# Antibody mutations against a Streptomyces jumonjinensis toxin

The target is the cytotoxic translational repressor of a toxin-antitoxin stability system from Streptomyces jumonjinensis.

Target sequence (residues written without a prefix): MTWRVIIPTDFQQRIWDLPPGPRSALHDFVAERLRIDPHAATSPYGQDPGGPVQVRTAAVGPLITAWIVSAKSGDITLVELVHAG

Starting Fv (heavy chain H: and light chain L:, each numbered sequentially): VH: EVQLVQSGAEVKKPGSSVKVSCKASGYTFTDYDINWVRQAPGQGLEWMGEIVLKAELIFYAQKFQGRVTITADKSTSTAYMELSSLRSEDTAVYYCARNLTDRYEDNYFGYWGQGTTVTVSS VL: DIQMTQSPSSLSASVGDRVTITCRISENIDNYLAWYQQKPGKAPKLLIYAADNLEDGVPSRFSGSGSGTDFTLTISSLQPEDFATYYCQHYWKLPLTFGQGTKLEIK

Co-folded model of the target and the binder:
Amino acid sequence: MTWRVIIPTDFQQRIWDLPPGPRSALHDFVAERLRIDPHAATSPYGQDPGGPVQVRTAAVGPLITAWIVSAKSGDITLVELVHAG
Amino acid sequence: EVQLVQSGAEVKKPGSSVKVSCKASGYTFTDYDINWVRQAPGQGLEWMGEIVLKAELIFYAQKFQGRVTITADKSTSTAYMELSSLRSEDTAVYYCARNLTDRYEDNYFGYWGQGTTVTVSS
Amino acid sequence: DIQMTQSPSSLSASVGDRVTITCRISENIDNYLAWYQQKPGKAPKLLIYAADNLEDGVPSRFSGSGSGTDFTLTISSLQPEDFATYYCQHYWKLPLTFGQGTKLEIK
């Protein structure tokens, strides 16, 4: 299955404002882990019943991220990005 | 030898669109970012956006958001930039450029296409 | 957006002269700065990255210095092929921006 990562417009600006280190770490995470095997790259958020559309989380260096992973569409959508630093 | 070869010059009318191609060779296309930079006659350089091929992510300069579309065809190792709703101030040479390294933080350009002149006649 | 101001905008110099070009940046960009040379009708050519790292194949008469908000490109002994326009560019954050350019002309 070919996964597509979607960064909504509002999140694009937040990524732009990241320092180079965290920004690069996010790009590496997407390229090398998330789009390859999103379920291995992330953890379930809260009570996840294991359906075809899940909310999942990952720590990426100093970033806390959340994604909607849809096995139906093959889309992975960024829905939360917090820079802890 | 890394090469970026761009499509030929274009003359366009206001309100139309242009699509510039950038064919890459001499390296693994999907390992490096492609950036688009333009230069109006007698003016400086202006960054338009990038495609991060490893991640399949695309970022646009806010000035061009809504008018520019950056794409790539991995099977032909070709990147594209399409600019719509053209105006006379869009008259410029358009460059594709590859980052020198495959590190995302190294957003400086070691390899450039030859440039594509787009003229928008008012 | 990060604003970049080059000084001077243009200058005339003779072969053999020492030339300095400065780039002042609107915020601290650490060493995330590159310098380019551009000749008429040609694409820019990378000279220096990370403020002071000389790109392979660039003559040693070119050097860069500075950090934070003030950066300098120096040509220690100007050669005929060095007459061009020079640009600084930051890569601290997006959008990437360039200085307005410095045109170096033969006296």
């Amino acid at each position: 299955m070919t996964w597509r990562v979607i960064i909504p417009t509002d999140f694009q600006q937040r990524i732009w404002d990241l320092p180079p280190g965290p920004r690069s770490a996010l790009h590496d995470f997407v390229a090398e882990r998330l789009r390859i095997d999103p379920h291995a790259a992330t953890s379930p958020y809260g009570q996840d019943p294991g359906g075809p559309v899940q909310v999942r989380t990952a720590a990426v260096g100093p970033l806390i991220t959340a994604w909607i992973v849809s096995a139906k569409s093959g889309d992975i959508t960024l829905v939360e990005l917090v820079h802890a630093g | 030898e890394v090469q970026l070869v761009q499509s030929g010059a274009e003359v366009k009318k206001p309100g139309s669109s242009v699509k510039v191609s950038c064919k890459a060779s001499g390296y693994t296309f999907t390992d490096y970012d492609i950036n688009w930079v333009r230069q109006a006659p007698g003016q400086g350089l202006e960054w338009m956006g990038e495609i991060v091929l490893k991640a399949e992510l695309i970022f646009y300069a806010q000035k061009f958001q809504g008018r520019v579309t950056i794409t790539a065809d991995k099977s032909t190792s070709t990147a594209y930039m399409e600019l719509s709703s053209l105006r006379s101030e869009d008259t410029a040479v358009y460059y594709c450029a590859r980052n020198l390294t495959d590190r995302y933080e190294d957003n400086y350009f070691g390899y450039w296409g030859q440039g594509t002149t787009v003229t928008v006649s008012s | 957006d990060i604003q970049m101001t080059q000084s001077p905008s243009s200058l005339s110099a003779s072969v053999g002269d020492r030339v300095t070009i400065t780039c002042r940046i609107s915020e601290n960009i650490d060493n995330y700065l590159a310098w380019y040379q551009q000749k008429p009708g040609k694409a820019p050519k990378l000279l220096i990255y990370a403020a002071d790292n000389l790109e392979d194949g660039v003559p040693s008469r070119f050097s860069g210095s500075g950090s934070g908000t003030d950066f300098t490109l120096t040509i220690s002994s100007l050669q005929p092929e060095d007459f061009a326009t020079y640009y600084c560019q930051h890569y601290w954050k997006l959008p990437l921006t360039f200085g307005q350019g410095t045109k170096l002309e033969i006296k």

All structures and effects described here come from computed models of the interface, not from measurement.

1. L:Leu94Val made predicted affinity fall sharply. In the parent, the best design so far, this CDR-L3 leucine lay against the target's helical Trp16, but the variant could not be docked reliably. Valine branches right next to the backbone, a shape that may suit the loop or the neighbouring indole poorly.

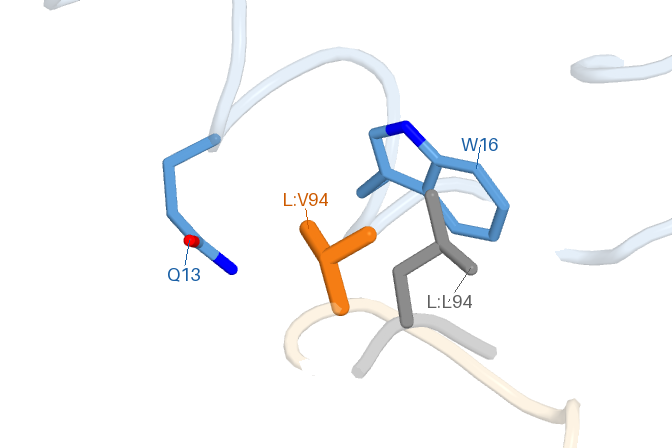
L:Leu94Val is shown near Gln13 and Trp16, with the old side chain gray, the new one orange and target residues blue. Each close-up shows one of several predicted models, with close polar atoms joined by dashes; the text goes by what most predictions agree on, which may be fewer bonds.

2. H:Ala55Val was predicted to impair binding. The CDR-H2 alanine had rested against Val30 and Ala31 on a target helix, and with valine the binding mode became uncertain. Such a close hydrophobic fit probably leaves little room for extra methyl groups.

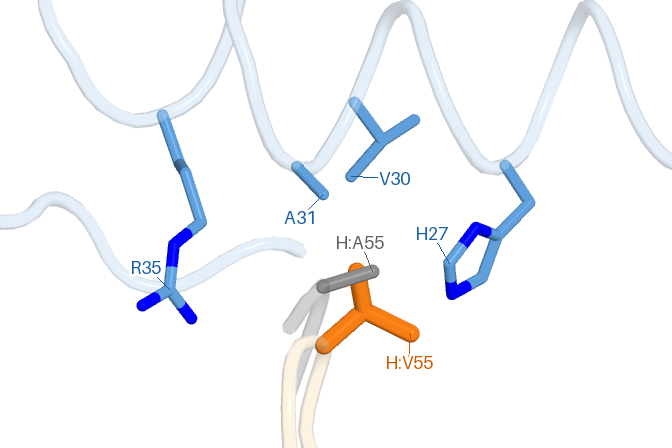
H:Ala55Val is shown with target His27, Val30, Ala31 and Arg35.

3. With H:Tyr104Leu, predicted affinity fell. The CDR-H3 tyrosine had stretched along Ser24, His27 and Asp28, and the variant gave no dependable model of the complex. A purely aliphatic side chain may be a poor partner for this polar stretch of helix.

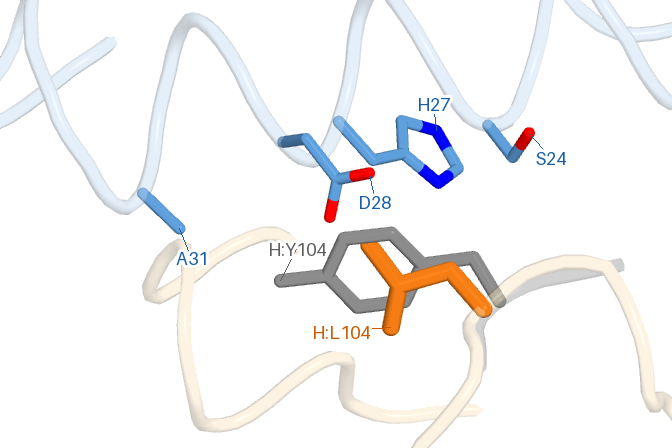
H:Tyr104Leu is shown beside target Ser24, His27, Asp28 and Ala31.

4. L:Tyr91Ile was predicted to impair binding severely. This CDR-L3 tyrosine had only grazed Pro20 and Arg23, yet without it the antibody's placement was unreliable. Such faint contacts do not explain the loss; the ring may instead support the antibody's own loops.

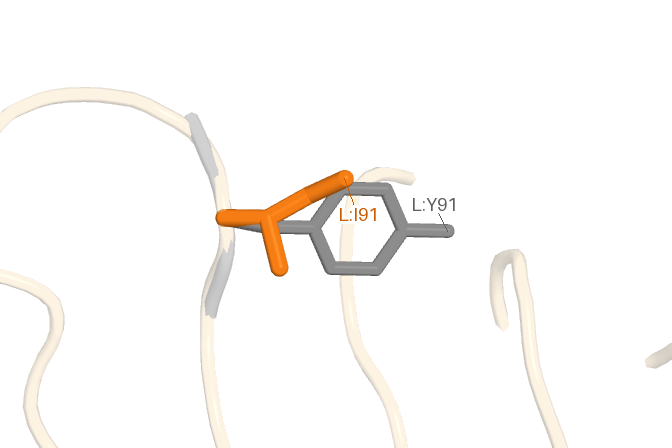
L:Tyr91Ile is shown with the variant laid onto the parent's pose, where no target residue is close enough to be drawn.

5. Predicted affinity dropped steeply with H:Lys54Tyr/H:Ile58Tyr. Both CDR-H2 positions had been peripheral, the lysine brushing Ala31, Glu32 and Arg35 and the isoleucine brushing Gln12. No trustworthy complex emerged. The added rings may have crowded or reshaped the loop, but neither mutation can be blamed individually.

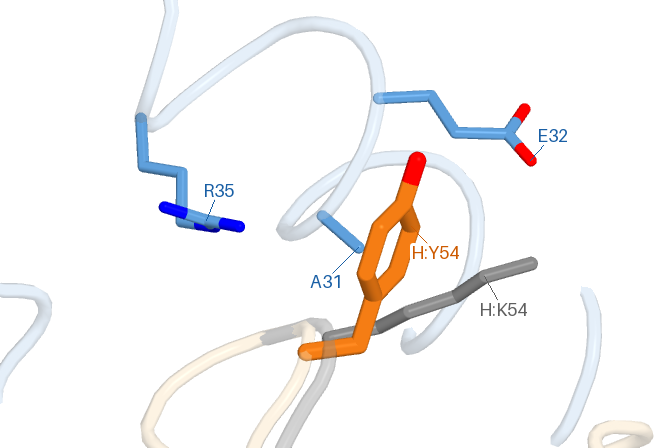
H:Lys54Tyr is shown with target Ala31, Glu32 and Arg35.

6. H:Tyr104Ser/L:Tyr91His left predicted affinity about level. The serine kept contact with His27 but gave up Ser24 and Asp28, while the histidine lay at the fringes of Trp16 and Arg23. L:Leu96 took the place of L:Pro95 against Trp16, and H:Phe59 lost His27. A small polar residue and a smaller ring were thus tolerated together, possibly through this rearrangement. The starting design remained the parent.

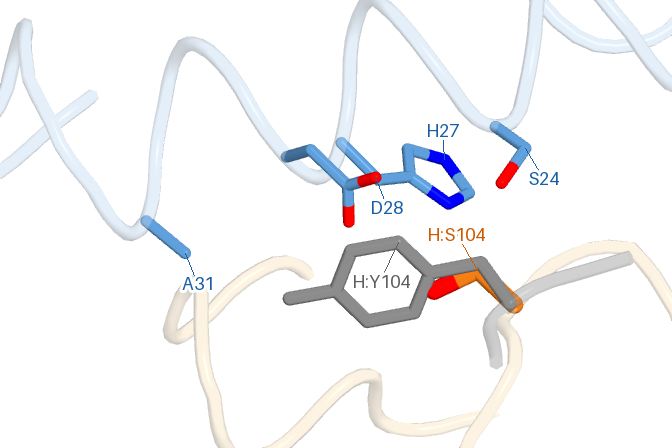
H:Tyr104Ser is shown with target Ser24, His27, Asp28 and Ala31.

7. H:Phe59Tyr raised predicted affinity. The CDR-H2 phenylalanine had sat among Gln12, Ile15, Trp16 and His27. Tyrosine kept all but Trp16 and added a hydrogen bond to His27, which suggests that the site rewards a ring with a polar tip. Elsewhere, H:Gln62 reached Trp16 and L:Leu94 reached Arg23, while H:Val52 left His27, L:Pro95 left Trp16 and L:Trp92 lost its backbone hydrogen bond to Arg23. This variant became the parent.

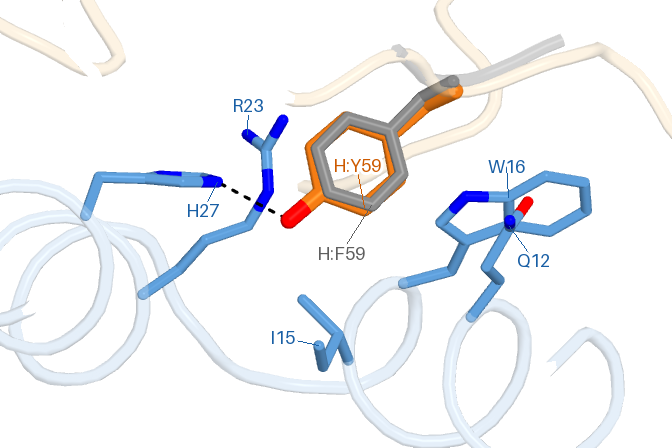
H:Phe59Tyr is shown among target Gln12, Ile15, Trp16, Arg23 and His27.

8. H:Tyr59Phe/L:Trp92Tyr lowered predicted affinity greatly. Phenylalanine still touched Gln12, Ile15 and His27 but could not form the hydrogen bond. In CDR-L3, the tryptophan had covered Pro19 and Pro20, whereas tyrosine covered only Pro20 and made a backbone hydrogen bond to Arg23. Both the missing hydroxyl and the smaller ring could have contributed.

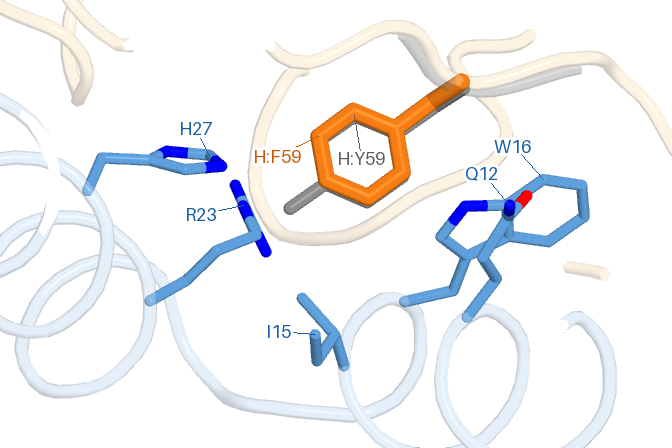
H:Tyr59Phe is shown with target Gln12, Ile15, Trp16, Arg23 and His27.

9. H:Ala55Ser/H:Ile58Leu was predicted to weaken binding considerably. Local contacts hardly changed: serine still met Val30 and Ala31, and leucine, like isoleucine, only skimmed Gln12. H:Val52 regained His27, but H:Gln62 lost Trp16, H:Tyr104 lost Asp28 and L:Leu94 lost Arg23. Placing a hydroxyl against nonpolar side chains may have been costly, although the mutation at H:58 could also have shifted the loop.

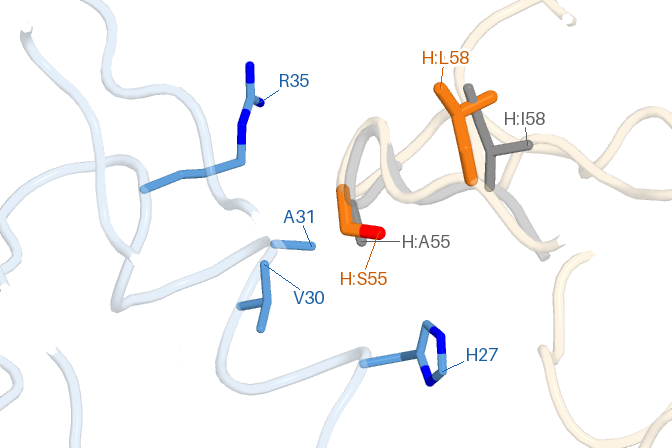
H:Ala55Ser/H:Ile58Leu is shown with target His27, Val30, Ala31 and Arg35.

10. H:Glu50Tyr/H:Glu56Gln was predicted to improve binding. In CDR-H2, H:Glu50 had made only a glancing contact with Arg23, whereas the tyrosine lay against Trp16 and hydrogen-bonded to it. Glutamine gave up the salt bridge from H:Glu56 to Arg35 and stayed loosely in touch. H:Gln62 left Trp16, and framework H:Lys74 was no longer close to the like-charged Arg35. The new aromatic contact plausibly helped, but the mutations were not tested separately. Both were carried forward.

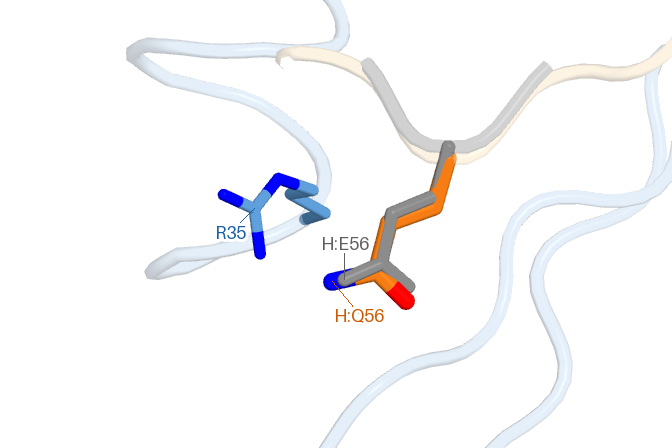
H:Glu56Gln is shown next to target Arg35.

11. Predicted affinity rose with L:Leu94Pro. The leucine had leaned on Trp16, and proline touched both Trp16 and Arg23. L:Lys93 also came against Trp16, while H:Tyr104 gained a backbone hydrogen bond to Ser24 and a hydrogen bond to Asp28. Proline restricts the backbone and stacks well on aromatic rings, so it may have held CDR-L3 in a favourable shape. Given the loss with valine, geometry seems to matter more here than size. The proline joined the parent.

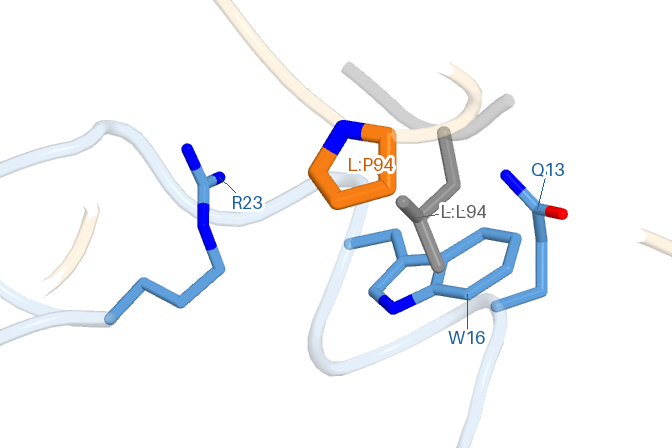
L:Leu94Pro is shown with target Gln13, Trp16 and Arg23.

12. H:Tyr59Phe, this time alone, caused a large fall in predicted affinity. The ring kept Gln12 and Trp16 and picked up Ile7, but lost His27 along with the hydrogen bond. In CDR-H3, H:Tyr104 lost its hydrogen bonds to Ser24 and Asp28, and H:Glu105 exchanged close contact with Arg23 for a hydrogen bond to Ser24. Together with variant 7, this isolates the value of the hydroxyl, which probably anchors the ring at His27.

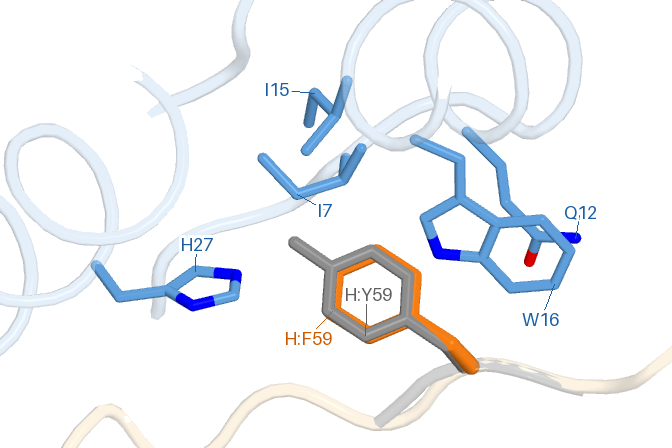
H:Tyr59Phe is shown among target Ile7, Gln12, Ile15, Trp16 and His27.

13. H:Gln56Asp made little difference to predicted affinity. In the current parent the glutamine rested against Arg35, and aspartate replaced that contact with a salt bridge. The attraction may have been offset by the cost of stripping water from the charged groups. The parent kept glutamine.

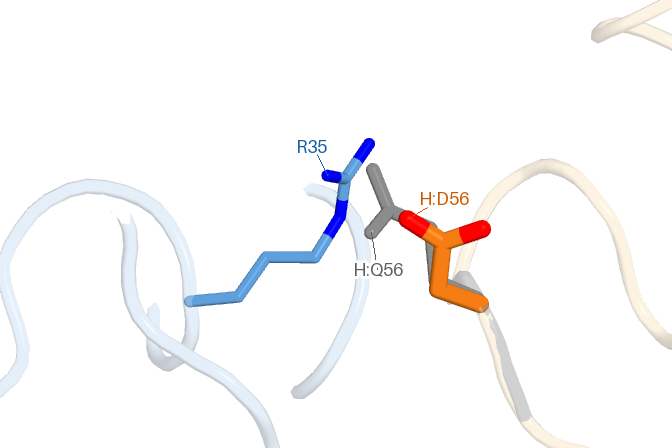
H:Gln56Asp is shown beside target Arg35.

14. H:Ala55Leu/H:Leu57Val was predicted to impair binding heavily. The alanine had fitted against Val30 and Ala31, and H:Leu57, also in CDR-H2, had reached Val5 on a strand, Ile7 on a loop and Val30 on a helix. The variant had no well-defined binding mode. Crowding at one position and lost reach at the other are both plausible causes.

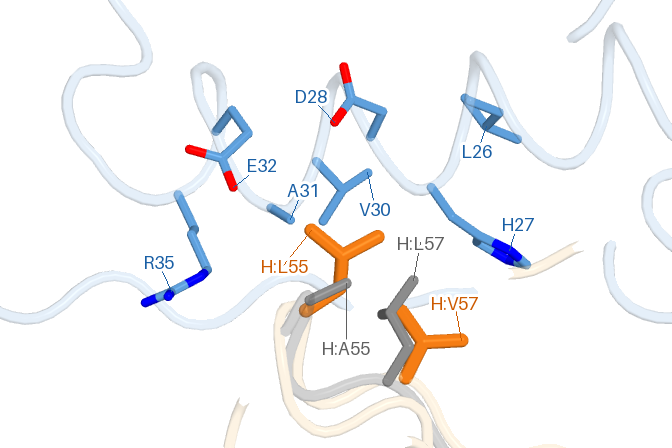
H:Ala55Leu/H:Leu57Val is shown laid onto the parent's pose, with target Leu26, His27, Asp28, Val30, Ala31, Glu32 and Arg35.

15. With H:Leu57Ala, predicted affinity fell a long way. The mutation removed most of the side chain that had bridged Val5, Ile7 and Val30, and the complex could no longer be modelled with confidence. This hydrophobic patch appears to need a residue long enough to fill it.

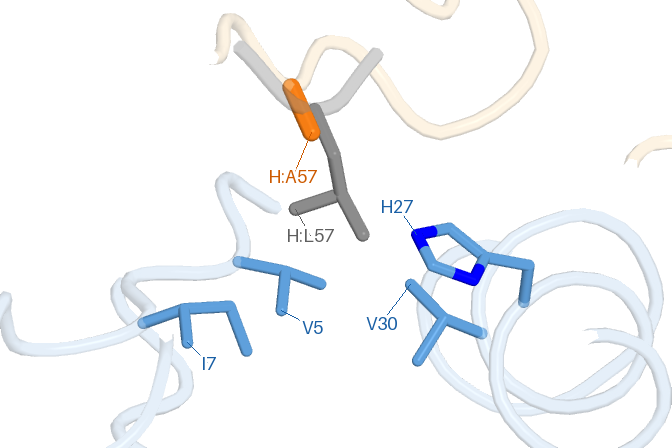
H:Leu57Ala is shown with target Val5, Ile7, His27 and Val30.

16. H:Tyr104Trp also lowered predicted affinity sharply. By now the tyrosine lay along Ser24, His27, Asp28 and Ala31, with hydrogen bonds to Ser24 and Asp28. Tryptophan left the docking uncertain. Its wider ring may not fit, and like leucine it lacks the hydroxyl shared by tyrosine and the serine tolerated in variant 6.

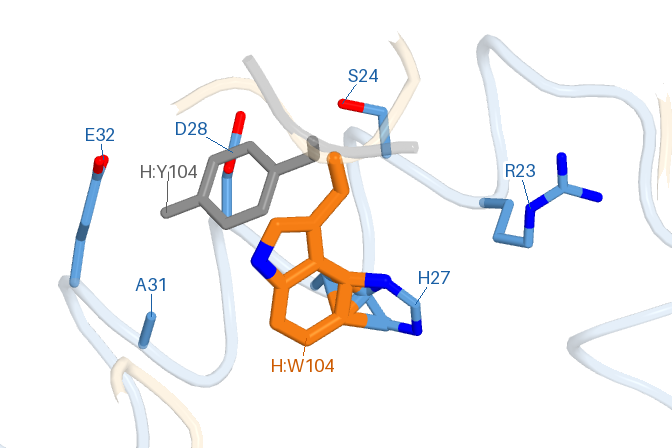
H:Tyr104Trp is shown with target Arg23, Ser24, His27, Asp28, Ala31 and Glu32.

17. H:Tyr104Thr/L:Pro95Tyr brought a major drop in predicted affinity. Threonine hydrogen-bonded to Ser24 and touched His27 but no longer reached Asp28 or Ala31. In CDR-L3, tyrosine kept the proline's contact with Trp16 and added a hydrogen bond to Gln13. H:Val52, H:Lys54 and H:Tyr59 gained contacts with His27, Ala31 and Ile15 respectively, but H:Lys54 lost its backbone hydrogen bond to Arg35 and L:Lys93 moved off Trp16. Since serine had been tolerated at H:104 in another background, the loss may owe as much to a loosened CDR-L3 as to the shorter side chain.

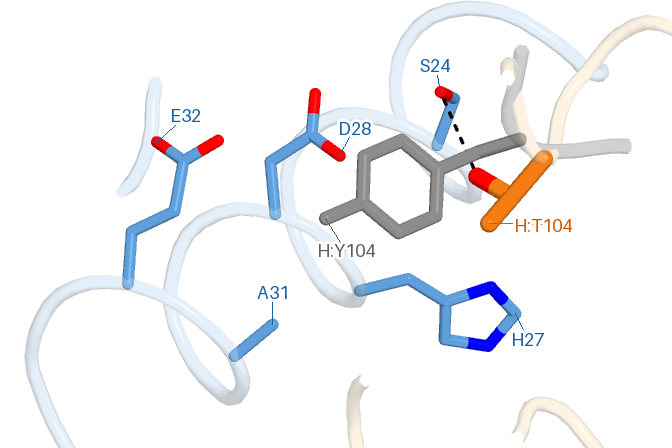
H:Tyr104Thr is shown with target Ser24, His27, Asp28, Ala31 and Glu32.

18. H:Lys54Met/L:Lys93Asn was predicted to impair binding. Methionine lacked the lysine's backbone hydrogen bond to Arg35 and only brushed Ala31, Glu32 and Arg35. In CDR-L3, L:Lys93 had lain against Trp16 and formed a salt bridge with Asp17, whereas asparagine offered just a hydrogen bond to the Trp16 backbone. H:Tyr104 also lost its hydrogen bonds to Ser24 and Asp28. Removing positive charges near acidic target residues may have hurt, though the two effects cannot be separated.

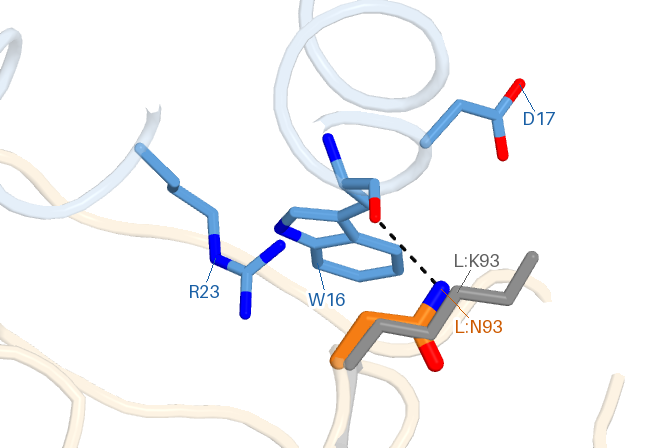
L:Lys93Asn is shown with target Trp16, Asp17 and Arg23.

The best design was variant 11, which carried H:Glu50Tyr/H:Glu56Gln/H:Phe59Tyr/L:Leu94Pro. Its predicted affinity was far above that of the starting design, and its interface was modelled with confidence.

Final Fv: VH: EVQLVQSGAEVKKPGSSVKVSCKASGYTFTDYDINWVRQAPGQGLEWMGYIVLKAQLIYYAQKFQGRVTITADKSTSTAYMELSSLRSEDTAVYYCARNLTDRYEDNYFGYWGQGTTVTVSS VL: DIQMTQSPSSLSASVGDRVTITCRISENIDNYLAWYQQKPGKAPKLLIYAADNLEDGVPSRFSGSGSGTDFTLTISSLQPEDFATYYCQHYWKPPLTFGQGTKLEIK

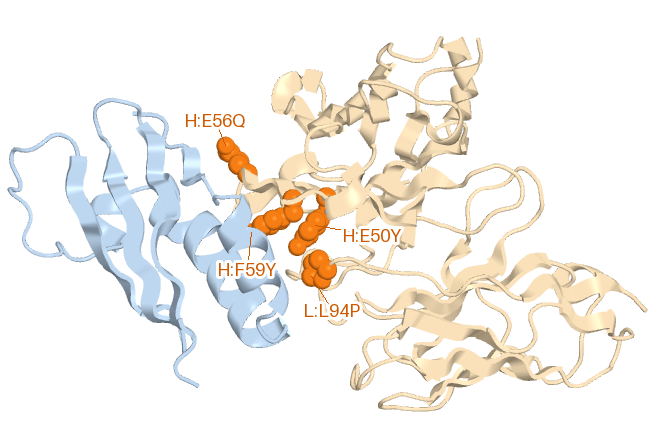
The whole final complex is shown with the target pale blue, the binder pale orange and the side chains that differ from the start as orange spheres.

Against this target, the predictions favoured close nonpolar contact supported by well-placed hydrogen bonds. The clearest preference was for tyrosine at H:59, with its ring against Gln12 and Trp16 and its hydroxyl at His27. The patch around Val30 called for a long hydrophobic side chain at H:57 and a small nonpolar one at H:55, here leucine and alanine. At H:104, tyrosine suited the polar surface from Ser24 to Asp28, although serine was tolerated in one pairing. Beside it, H:Glu105 formed a salt bridge with Arg23 and a hydrogen bond to His27.

Around Trp16, the predictions favoured proline at L:94, flanked by L:Lys93 and L:Pro95 and joined by framework H:Trp47. L:Lys93 also paired with Asp17, and the aromatic L:Tyr32 and L:Trp92 covered Pro20. H:Tyr50 arrived in a beneficial pair, but its contact with Trp16 was not evident in the final model, so its role remained uncertain. Arg35 accepted glutamine or aspartate at H:56 about equally, and the final design accommodated H:Lys74 nearby despite the like charge.

The predictions argued against removing the hydroxyl at H:59, shortening H:57, enlarging H:55, and placing leucine or tryptophan at H:104. They also disfavoured the beta-branched residues tried in CDR-L3, valine at L:94 and isoleucine at L:91, even though the latter position lay at the very edge of the interface.